Researcher: This site on the RES family NAD+ phosphorylase from Catalimonadaceae sets aromatic and aliphatic side chains beside loops bearing charges and exposed backbone. A binder has to meet greasy and polar surfaces at once.

The target sequence is: MYIYRLCKAQFTALDGYGAFLYGGRWNLPGKAVVYTAENRALAALEFLVGVEHHRQLGELTMLTIEVPDNVKKETIGIKNLPDGWWEFPAPQSVARLGEAWLEKGKFCVLKVPSVHIPDEYNYLINPRHPDFGKISVAEQKPFGFDHRLMR

The starting design, a 67-residue minibinder, is: MTEEERIREERVEKVLKYIRENYGDTSLFSDEFLREAAEDMVSIIMDGNSPYPLSEDLKKKIIKAIN

Predicted complex (target, then binder):
């Protein structure tokens, strides 16, 4: 399957560096996690929402990431999410679900609903999992937001 | 080295120590990457000049580490 990540052109490694430094909705600071989206539009939307200073973005690239069918995935459905999982800032209970996935170490990929488009999914990659070596970047393309989004 | 540069370097060393002591996956990243991360966090706190906002919880911990 193919999943997508929008990133700065100088930081294209699938190393989970940003999540390691700053945390994310599904992880606490100190744990490396690669955040991806099921489609390019979702990847772009989530990148834009997460940026505080839009004028300072620099050059971006869209990664197309291939996840082979033999890479095992865990899924968390909406019905199993704590109340308020969609809130900003995210409740710590959501990050603890991601931390549990990392601590188990059983599945390389965690499939979770997107908070921005709940019928679509984010795919989180654990770069420490043995199956991580099966995941590859199939394509890298320069990406630019329309200027009307950069206000 | 100016006084501002010296203060900034001192704060970078304190943040770097905080990361090494409190982050779990530091072995995935070189000392150079961890230092660059510490430099970025200090810049966010002192200058506010980054597209990557710190969460309020993390910001409080970093401010405590440099004080």
């Amino acid at each position: 399957m193919y999943i997508y990540r929008l990133c700065k052109a100088q930081f294209t490694a699938l190393d989970g560096y940003g999540a390691f430094l700053y945390g994310g909705r599904w992880n606490l600071p100190g744990k490396a996690v690669v955040y991806t989206a099921e489609n390019r539009a979702l990847a772009a939307l989530e990148f834009l929402v997460g940026v505080e200073h839009h004028r300072q973005l620099g050059e971006l690239t869209m990664l197309t990431i291939e996840v082979p069918d033999n890479v095992k995935k865990e899924t968390i459905g909406i019905k199993n999410l704590p109340d308020g999982w969609w809130e900003f800032p995210a409740p710590q209970s959501v990050a603890r679900l991601g931390e549990a996935w990392l601590e188990k170490g059983k599945f390389c990929v965690l499939k979770v609903p997107s908070v921005h488009i709940p019928d679509e999914y984010n795919y989180l990659i654990n770069p420490r999992h043995p199956d991580f070596g099966k995941i590859s970047v199939a394509e890298q393309k320069p990406f630019g937001f329309d200027h009307r989004l950069m206000r | 080295m100016t006084e501002e540069e010296r203060i900034r370097e001192e704060r970078v060393e304190k943040v770097l120590k905080y990361i090494r002591e409190n982050y779990g996956d530091t072995s995935l990243f070189s000392d150079e990457f961890l230092r660059e991360a510490a430099e970025d966090m200090v810049s966010i706190i002192m200058d506010g000049n980054s597209p990557y906002p710190l969460s309020e919880d993390l910001k409080k911990k970093i401010i405590k580490a440099i004080n």

How do they fit together?

Modeller: Structures and outcomes alike are computed here, so a prediction, not a measurement, decides each verdict. The binder's loop from Y23 to F29 lies across target F20, the target's P29 to A32 stretch and target R128. Binder helix 2 meets target Y17, F20, L21 and Y22. A later binder loop reaches target K8, Y22 and E52, and helix 3 touches target Y22 and P29.

Researcher: What does D25S/F33P do to the binder?

Modeller: Computed binding goes down sharply. Binder D25 normally forms a salt bridge with target R128 and hydrogen bonds to the backbone of target A32, while the backbone of binder F33 bonds to target Y17. The variant has no reliable placement. Serine lacks the charge and proline may distort helix 2, but their effects cannot be separated.

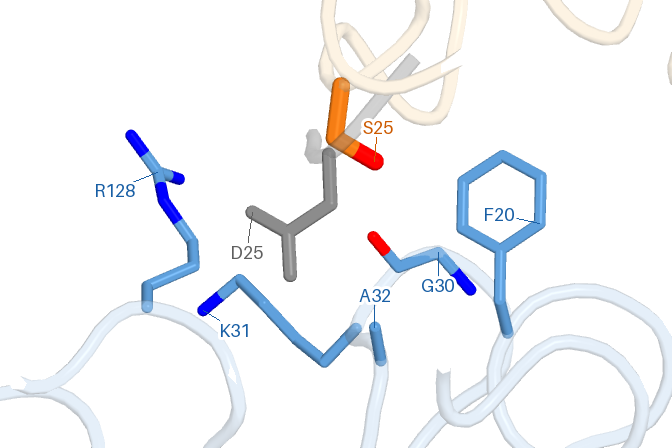
D25S laid onto the earlier design's pose, with the old side chain gray, the new one orange, and target F20, G30, K31, A32 and R128 blue. These views use one predicted model apiece and draw its polar contacts as dashes; the text counts only contacts that most of the models share.

Researcher: What about F29Y, in the same loop as D25?

Modeller: Predicted binding is greatly reduced. Binder F29 nestles among target D15, Y17, F20 and A32. Tyrosine keeps F20 and A32 but trades the others for target R128, and binder F33 loses its hydrogen bond to target Y17. The added hydroxyl seems to displace the ring, and a new contact between binder I44 and target Y22 does not compensate.

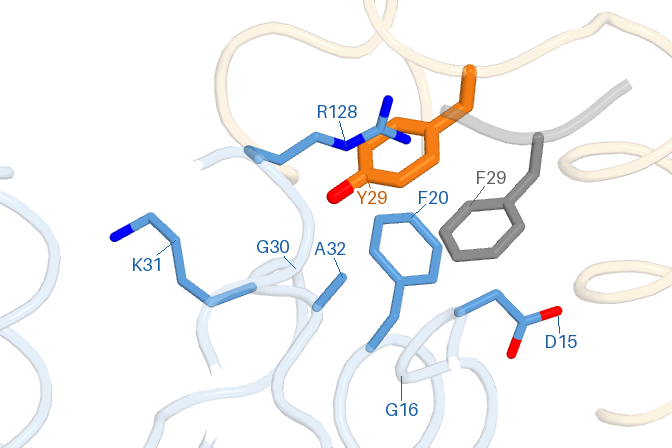
F29Y with target D15, F20, A32 and R128.

Researcher: And F29L?

Modeller: It is predicted to be very harmful, with no dependable bound arrangement. Leucine is still hydrophobic, but it probably cannot replace the broad, flat face that phenylalanine offers target Y17 and F20.

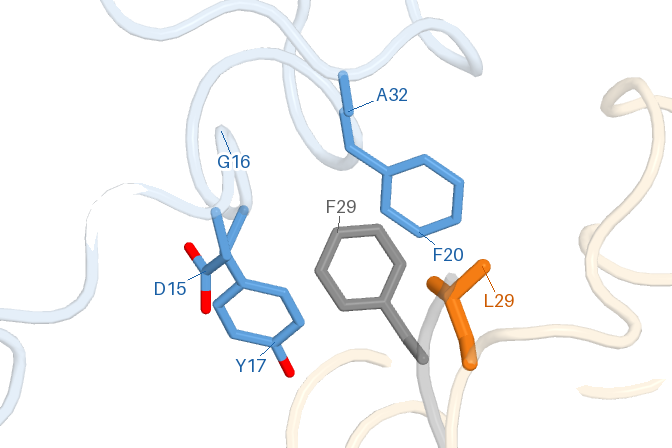
F29L overlaid on the earlier pose, with target D15, Y17, F20 and A32.

Researcher: How does Y23F/P51E, with a substitution in each loop, fare?

Modeller: Computed binding goes down. Binder F23 retains the ring contacts with target F20, L21, P29 and G30, but lacks the hydroxyl that bonds to the L21 backbone. Binder E51 gains a salt bridge with target K8 while giving up the backbone hydrogen bond to target E52. Binder M41 and L58 also leave target Y22. Either substitution could be responsible.

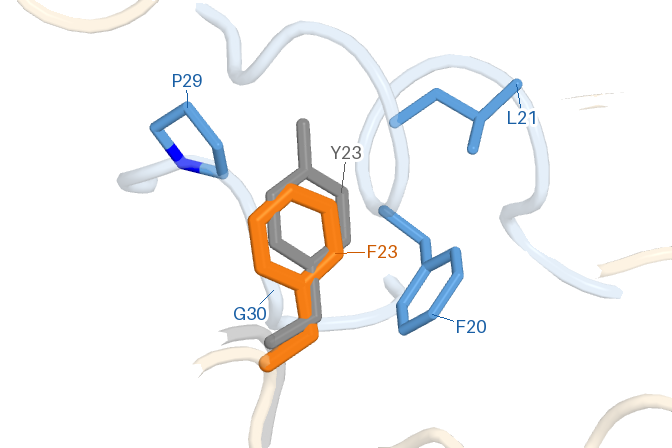
Y23F with target F20, L21, P29 and G30.

Researcher: What happens with F29Q?

Modeller: Predicted binding falls steeply, and the binder's position becomes uncertain. A polar amide is presumably a poor partner for the target rings that surround binder F29.

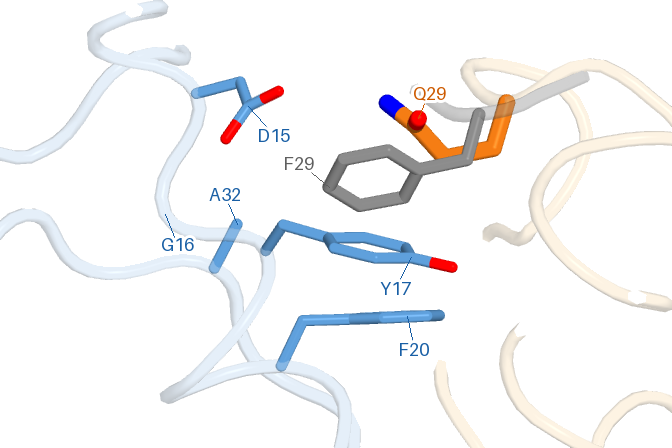
F29Q overlaid on the earlier pose, with target D15, Y17, F20 and A32.

Researcher: And A37I, in helix 2?

Modeller: That substitution is predicted to be severely harmful. Binder A37 rests its methyl group against target L21. No trustworthy complex emerges with isoleucine, so crowding is only an inference: a branched side chain may hold the helix away from the target.

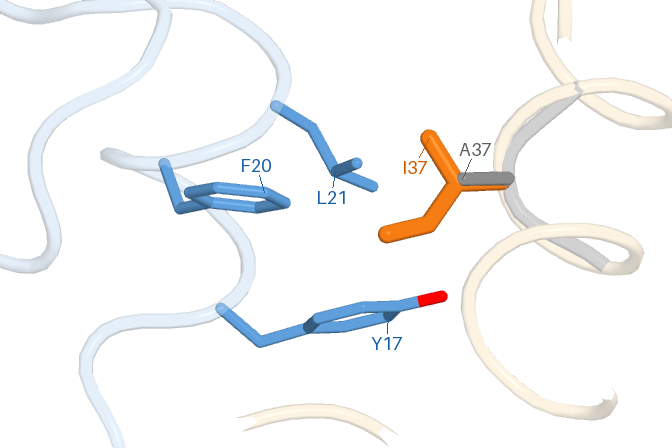
A37I overlaid on the earlier pose, with target Y17, F20 and L21.

Researcher: What does P51R do?

Modeller: Computed binding drops a long way. Binder P51 makes a backbone hydrogen bond with target E52, whereas the arginine variant cannot be placed with confidence. A positive charge near target K8 may be unfavorable, or the loop may change shape.

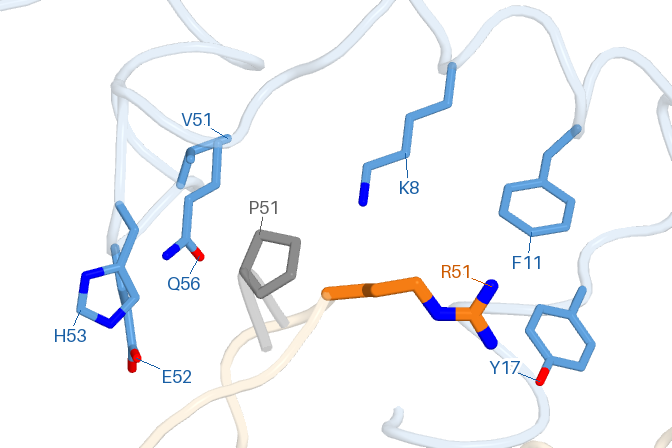
P51R with target K8, E52, H53 and Q56.

Researcher: How about G24E, between binder Y23 and D25?

Modeller: Predicted binding is improved. Glycine offers only a backbone hydrogen bond to target G30. Glutamate preserves it and adds a side chain that lies along target K31 and forms a salt bridge with it, which probably explains the gain. This variant replaces the starting design as the best design so far.

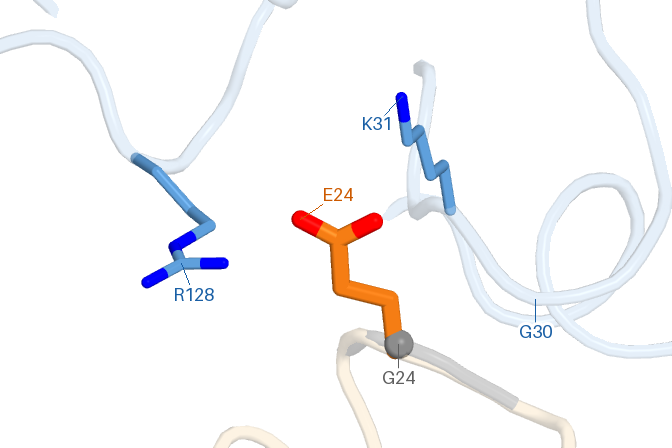
G24E with target G30, K31 and R128.

Researcher: And shortening that side chain with E24D?

Modeller: It is predicted to be harmless, with no real gain. Aspartate keeps the bond to target G30 and the salt bridge with target K31, suggesting that charge matters more than length here. Binder E24 stays.

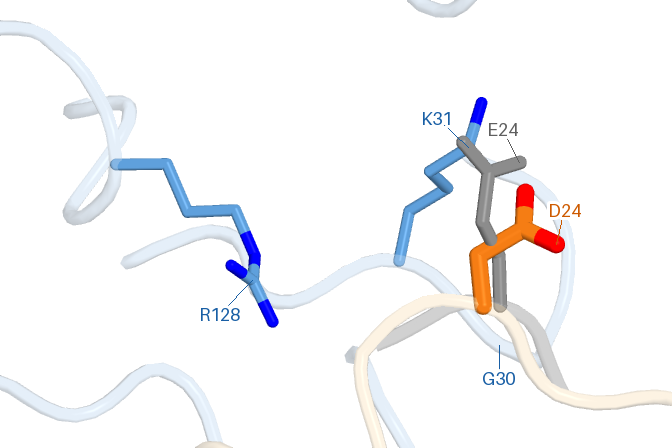
E24D with target G30, K31 and R128.

Researcher: What comes of Y23W next door?

Modeller: Computed binding goes down heavily. Tryptophan still covers target F20, L21, P29 and G30, but the hydrogen bond to the L21 backbone disappears, and binder M41 and L58 lose touch with target Y22. The larger ring may disturb nearby packing as well as lacking the hydroxyl.

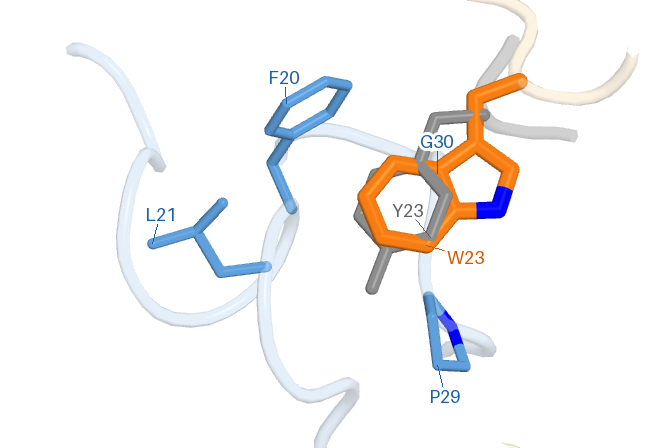
Y23W with target F20, L21, P29 and G30.

Researcher: And Y23V?

Modeller: Predicted binding is much reduced, with no settled pose. Valine is probably too short to span the target surface from F20 to P29 as tyrosine does, and its side chain cannot hydrogen bond.

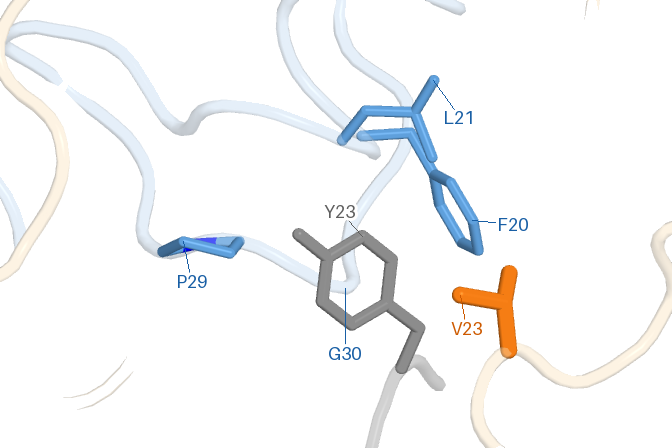
Y23V with target F20, L21, P29 and G30.

Researcher: What about Y23E?

Modeller: This is predicted to be very harmful too, and the complex is poorly defined. Glutamate would put a charge on a largely nonpolar patch, and it cannot donate tyrosine's hydrogen bond to the backbone of target L21.

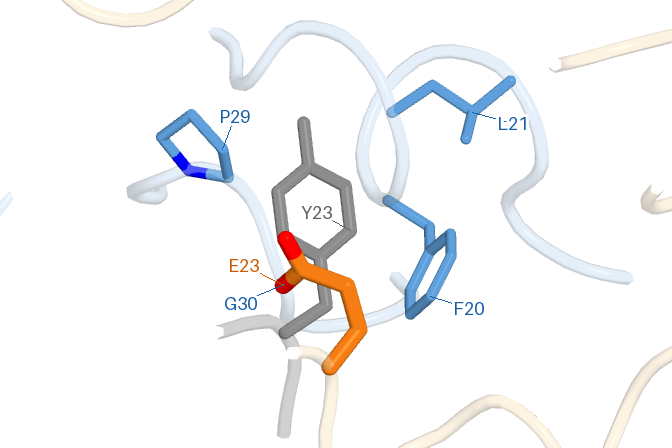
Y23E with target F20, L21, P29 and G30.

Researcher: How does Y23N/F29Y compare?

Modeller: Computed binding falls far below that of the best design so far, leaving no reliable contacts to read. Asparagine removes the ring lying against target F20 and L21. However, F29Y alone is already very damaging in the starting design, so the share due to Y23N is unknown.

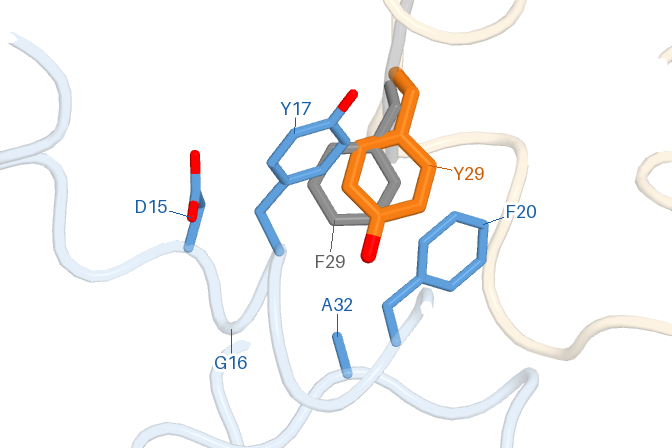
F29Y overlaid on the earlier pose, with target D15, Y17, F20 and A32.

Researcher: What does L58E do in helix 3?

Modeller: It cuts predicted binding substantially. Binder L58 touches target Y22 and P29, while glutamate retains only P29. Binder Y52 picks up contact with target Y22, but a carboxylate likely remains costly beside these hydrophobic rings.

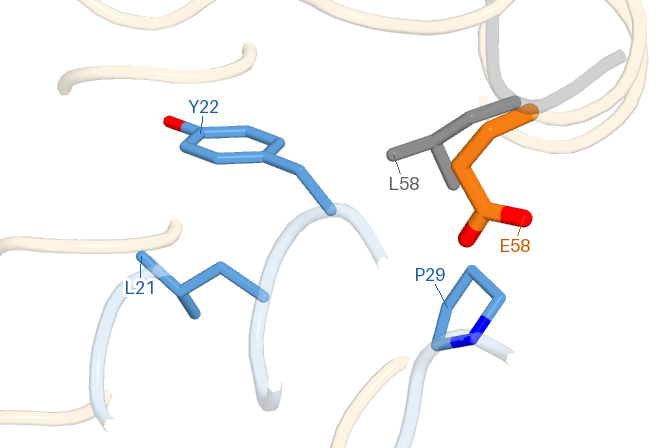
L58E with target L21, Y22 and P29.

Researcher: And D25F, back in the first loop?

Modeller: Computed binding goes down sharply, and no convincing pose remains. Phenylalanine can reproduce neither aspartate's salt bridge with target R128 nor its side-chain bond to the backbone of target A32. Its bulk may also be hard to accommodate.

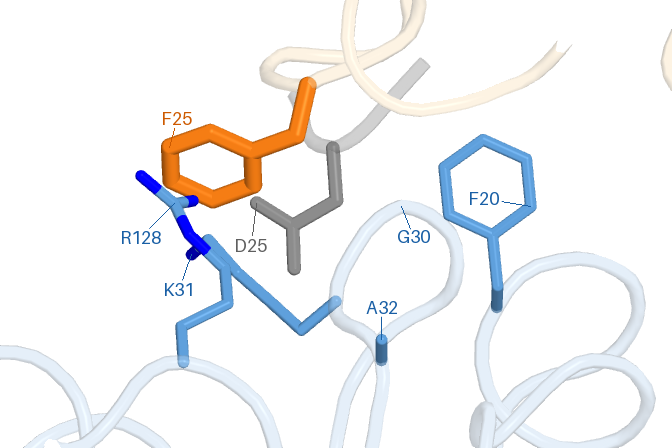
D25F with target F20, G30, K31, A32 and R128.

Researcher: What about M41L/S50G?

Modeller: The pair is predicted to be helpful. In helix 2, leucine keeps methionine's contacts with target L21 and Y22. Binder S50 has no consistent partner, while glycine there grazes target E52 and H53. Binder A37 gains contact with target Y17, and binder I44 and Y52 with target Y22, though binder F33 loses its hydrogen bond to Y17. The binder may sit more snugly, but neither substitution can be credited alone. Both are carried forward with E24.

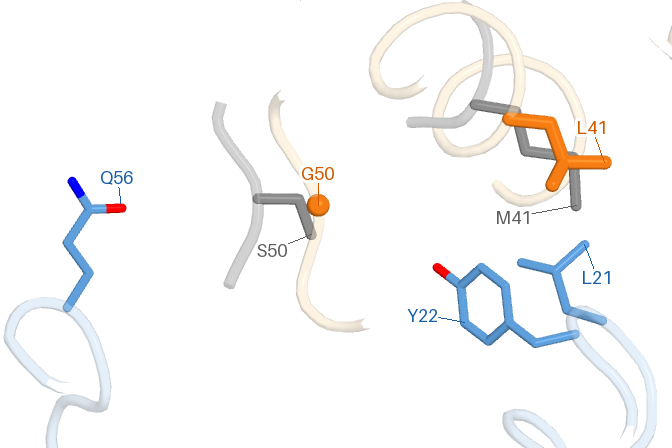
M41L/S50G with target L21, Y22 and Q56.

Researcher: How does L28M/L34Q fare?

Modeller: Predicted binding is greatly reduced, and the variant has no clear placement. Binder L28, in the loop, normally leans on target R128, and binder L34, in helix 2, on target F20. A polar glutamine against that ring is a plausible cause, but methionine may contribute.

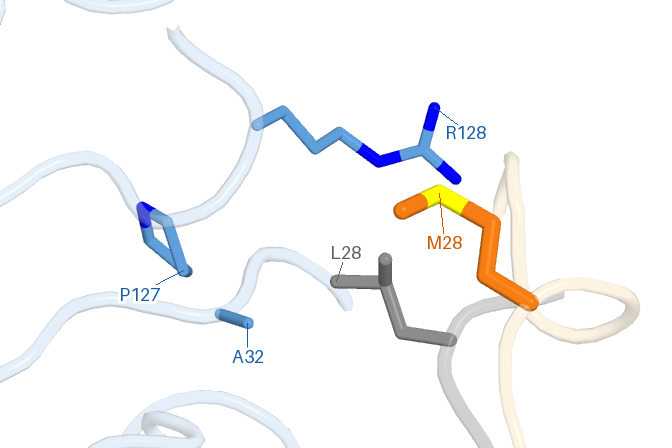
L28M overlaid on the earlier pose, with target A32, P127 and R128.

Researcher: And P51E by itself?

Modeller: Predicted binding is essentially unchanged, so proline stays. Glutamate keeps the backbone bond to target E52 and adds a salt bridge with target K8, and these contacts do not explain the lack of gain. The result points toward Y23F as the liability in Y23F/P51E, although the surrounding design now differs.

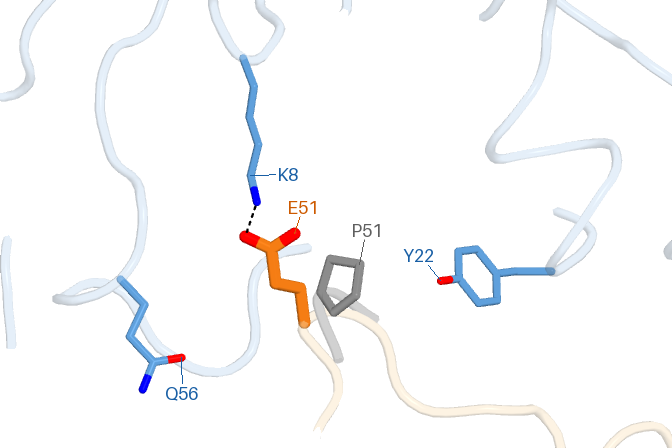
P51E with target K8, Y22 and Q56.

Researcher: What does D40I do in helix 2?

Modeller: Computed binding goes up, and the substitution is kept. Binder D40 only skims target Y17, L21 and Y22, whereas isoleucine settles against L21. Binder F33 regains its hydrogen bond to target Y17, while binder L41 and I44 lose contact with target Y22. Replacing a charge with a nonpolar group probably suits this greasy patch.

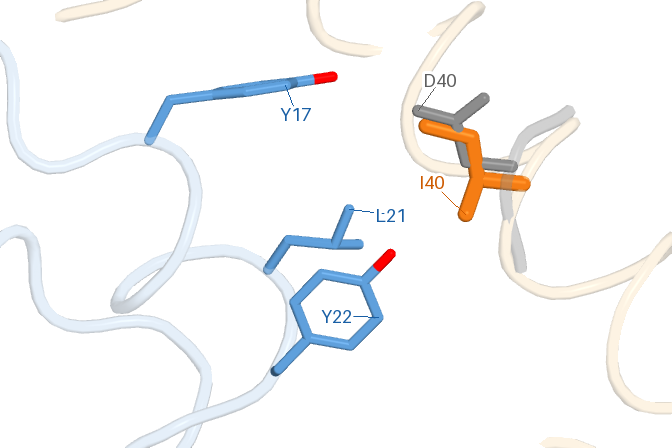
D40I with target Y17, L21 and Y22.

Researcher: Which design is best overall?

Modeller: The one carrying G24E/D40I/M41L/S50G. Its predicted binding is far better than the starting design's, and its interface is modelled with confidence.

Its sequence is: MTEEERIREERVEKVLKYIRENYEDTSLFSDEFLREAAEILVSIIMDGNGPYPLSEDLKKKIIKAIN

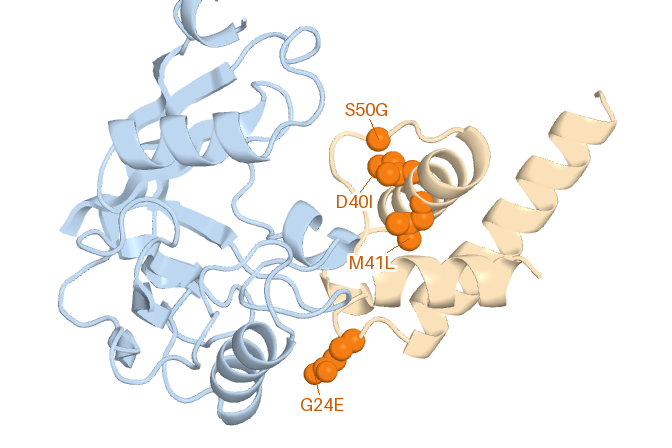
The whole final complex, with the target pale blue, the binder pale orange and the side chains changed by G24E/D40I/M41L/S50G as orange spheres.

Researcher: So what does this target want from a binder?

Modeller: The predictions favor a closely fitted loop over target F20 and the neighboring backbone. Binder position 23 prefers tyrosine, apparently for both its ring and its hydroxyl, and position 29 prefers phenylalanine, with even tyrosine and leucine faring badly. Acidic side chains suit the adjacent positive charges: aspartate at binder position 25 for target R128, and either glutamate or aspartate at 24 for target K31.

Around target L21 and Y22, they favor nonpolar side chains of suitable size: a small alanine at binder position 37, isoleucine at 40 and leucine at 58. Leucine at 41 and glycine at 50 are supported only as a pair, as is keeping the leucines at 28 and 34. Position 51 accepts proline or glutamate, with its backbone bonded to target E52.

They argue against replacing the binder's rings at 23 and 29, removing the acid at 25, adding branched bulk at 37, or placing arginine at 51 or glutamate at 58. An extra salt bridge does not guarantee better computed binding, and neither does a larger hydrophobic group: each has to suit the spot where it lands.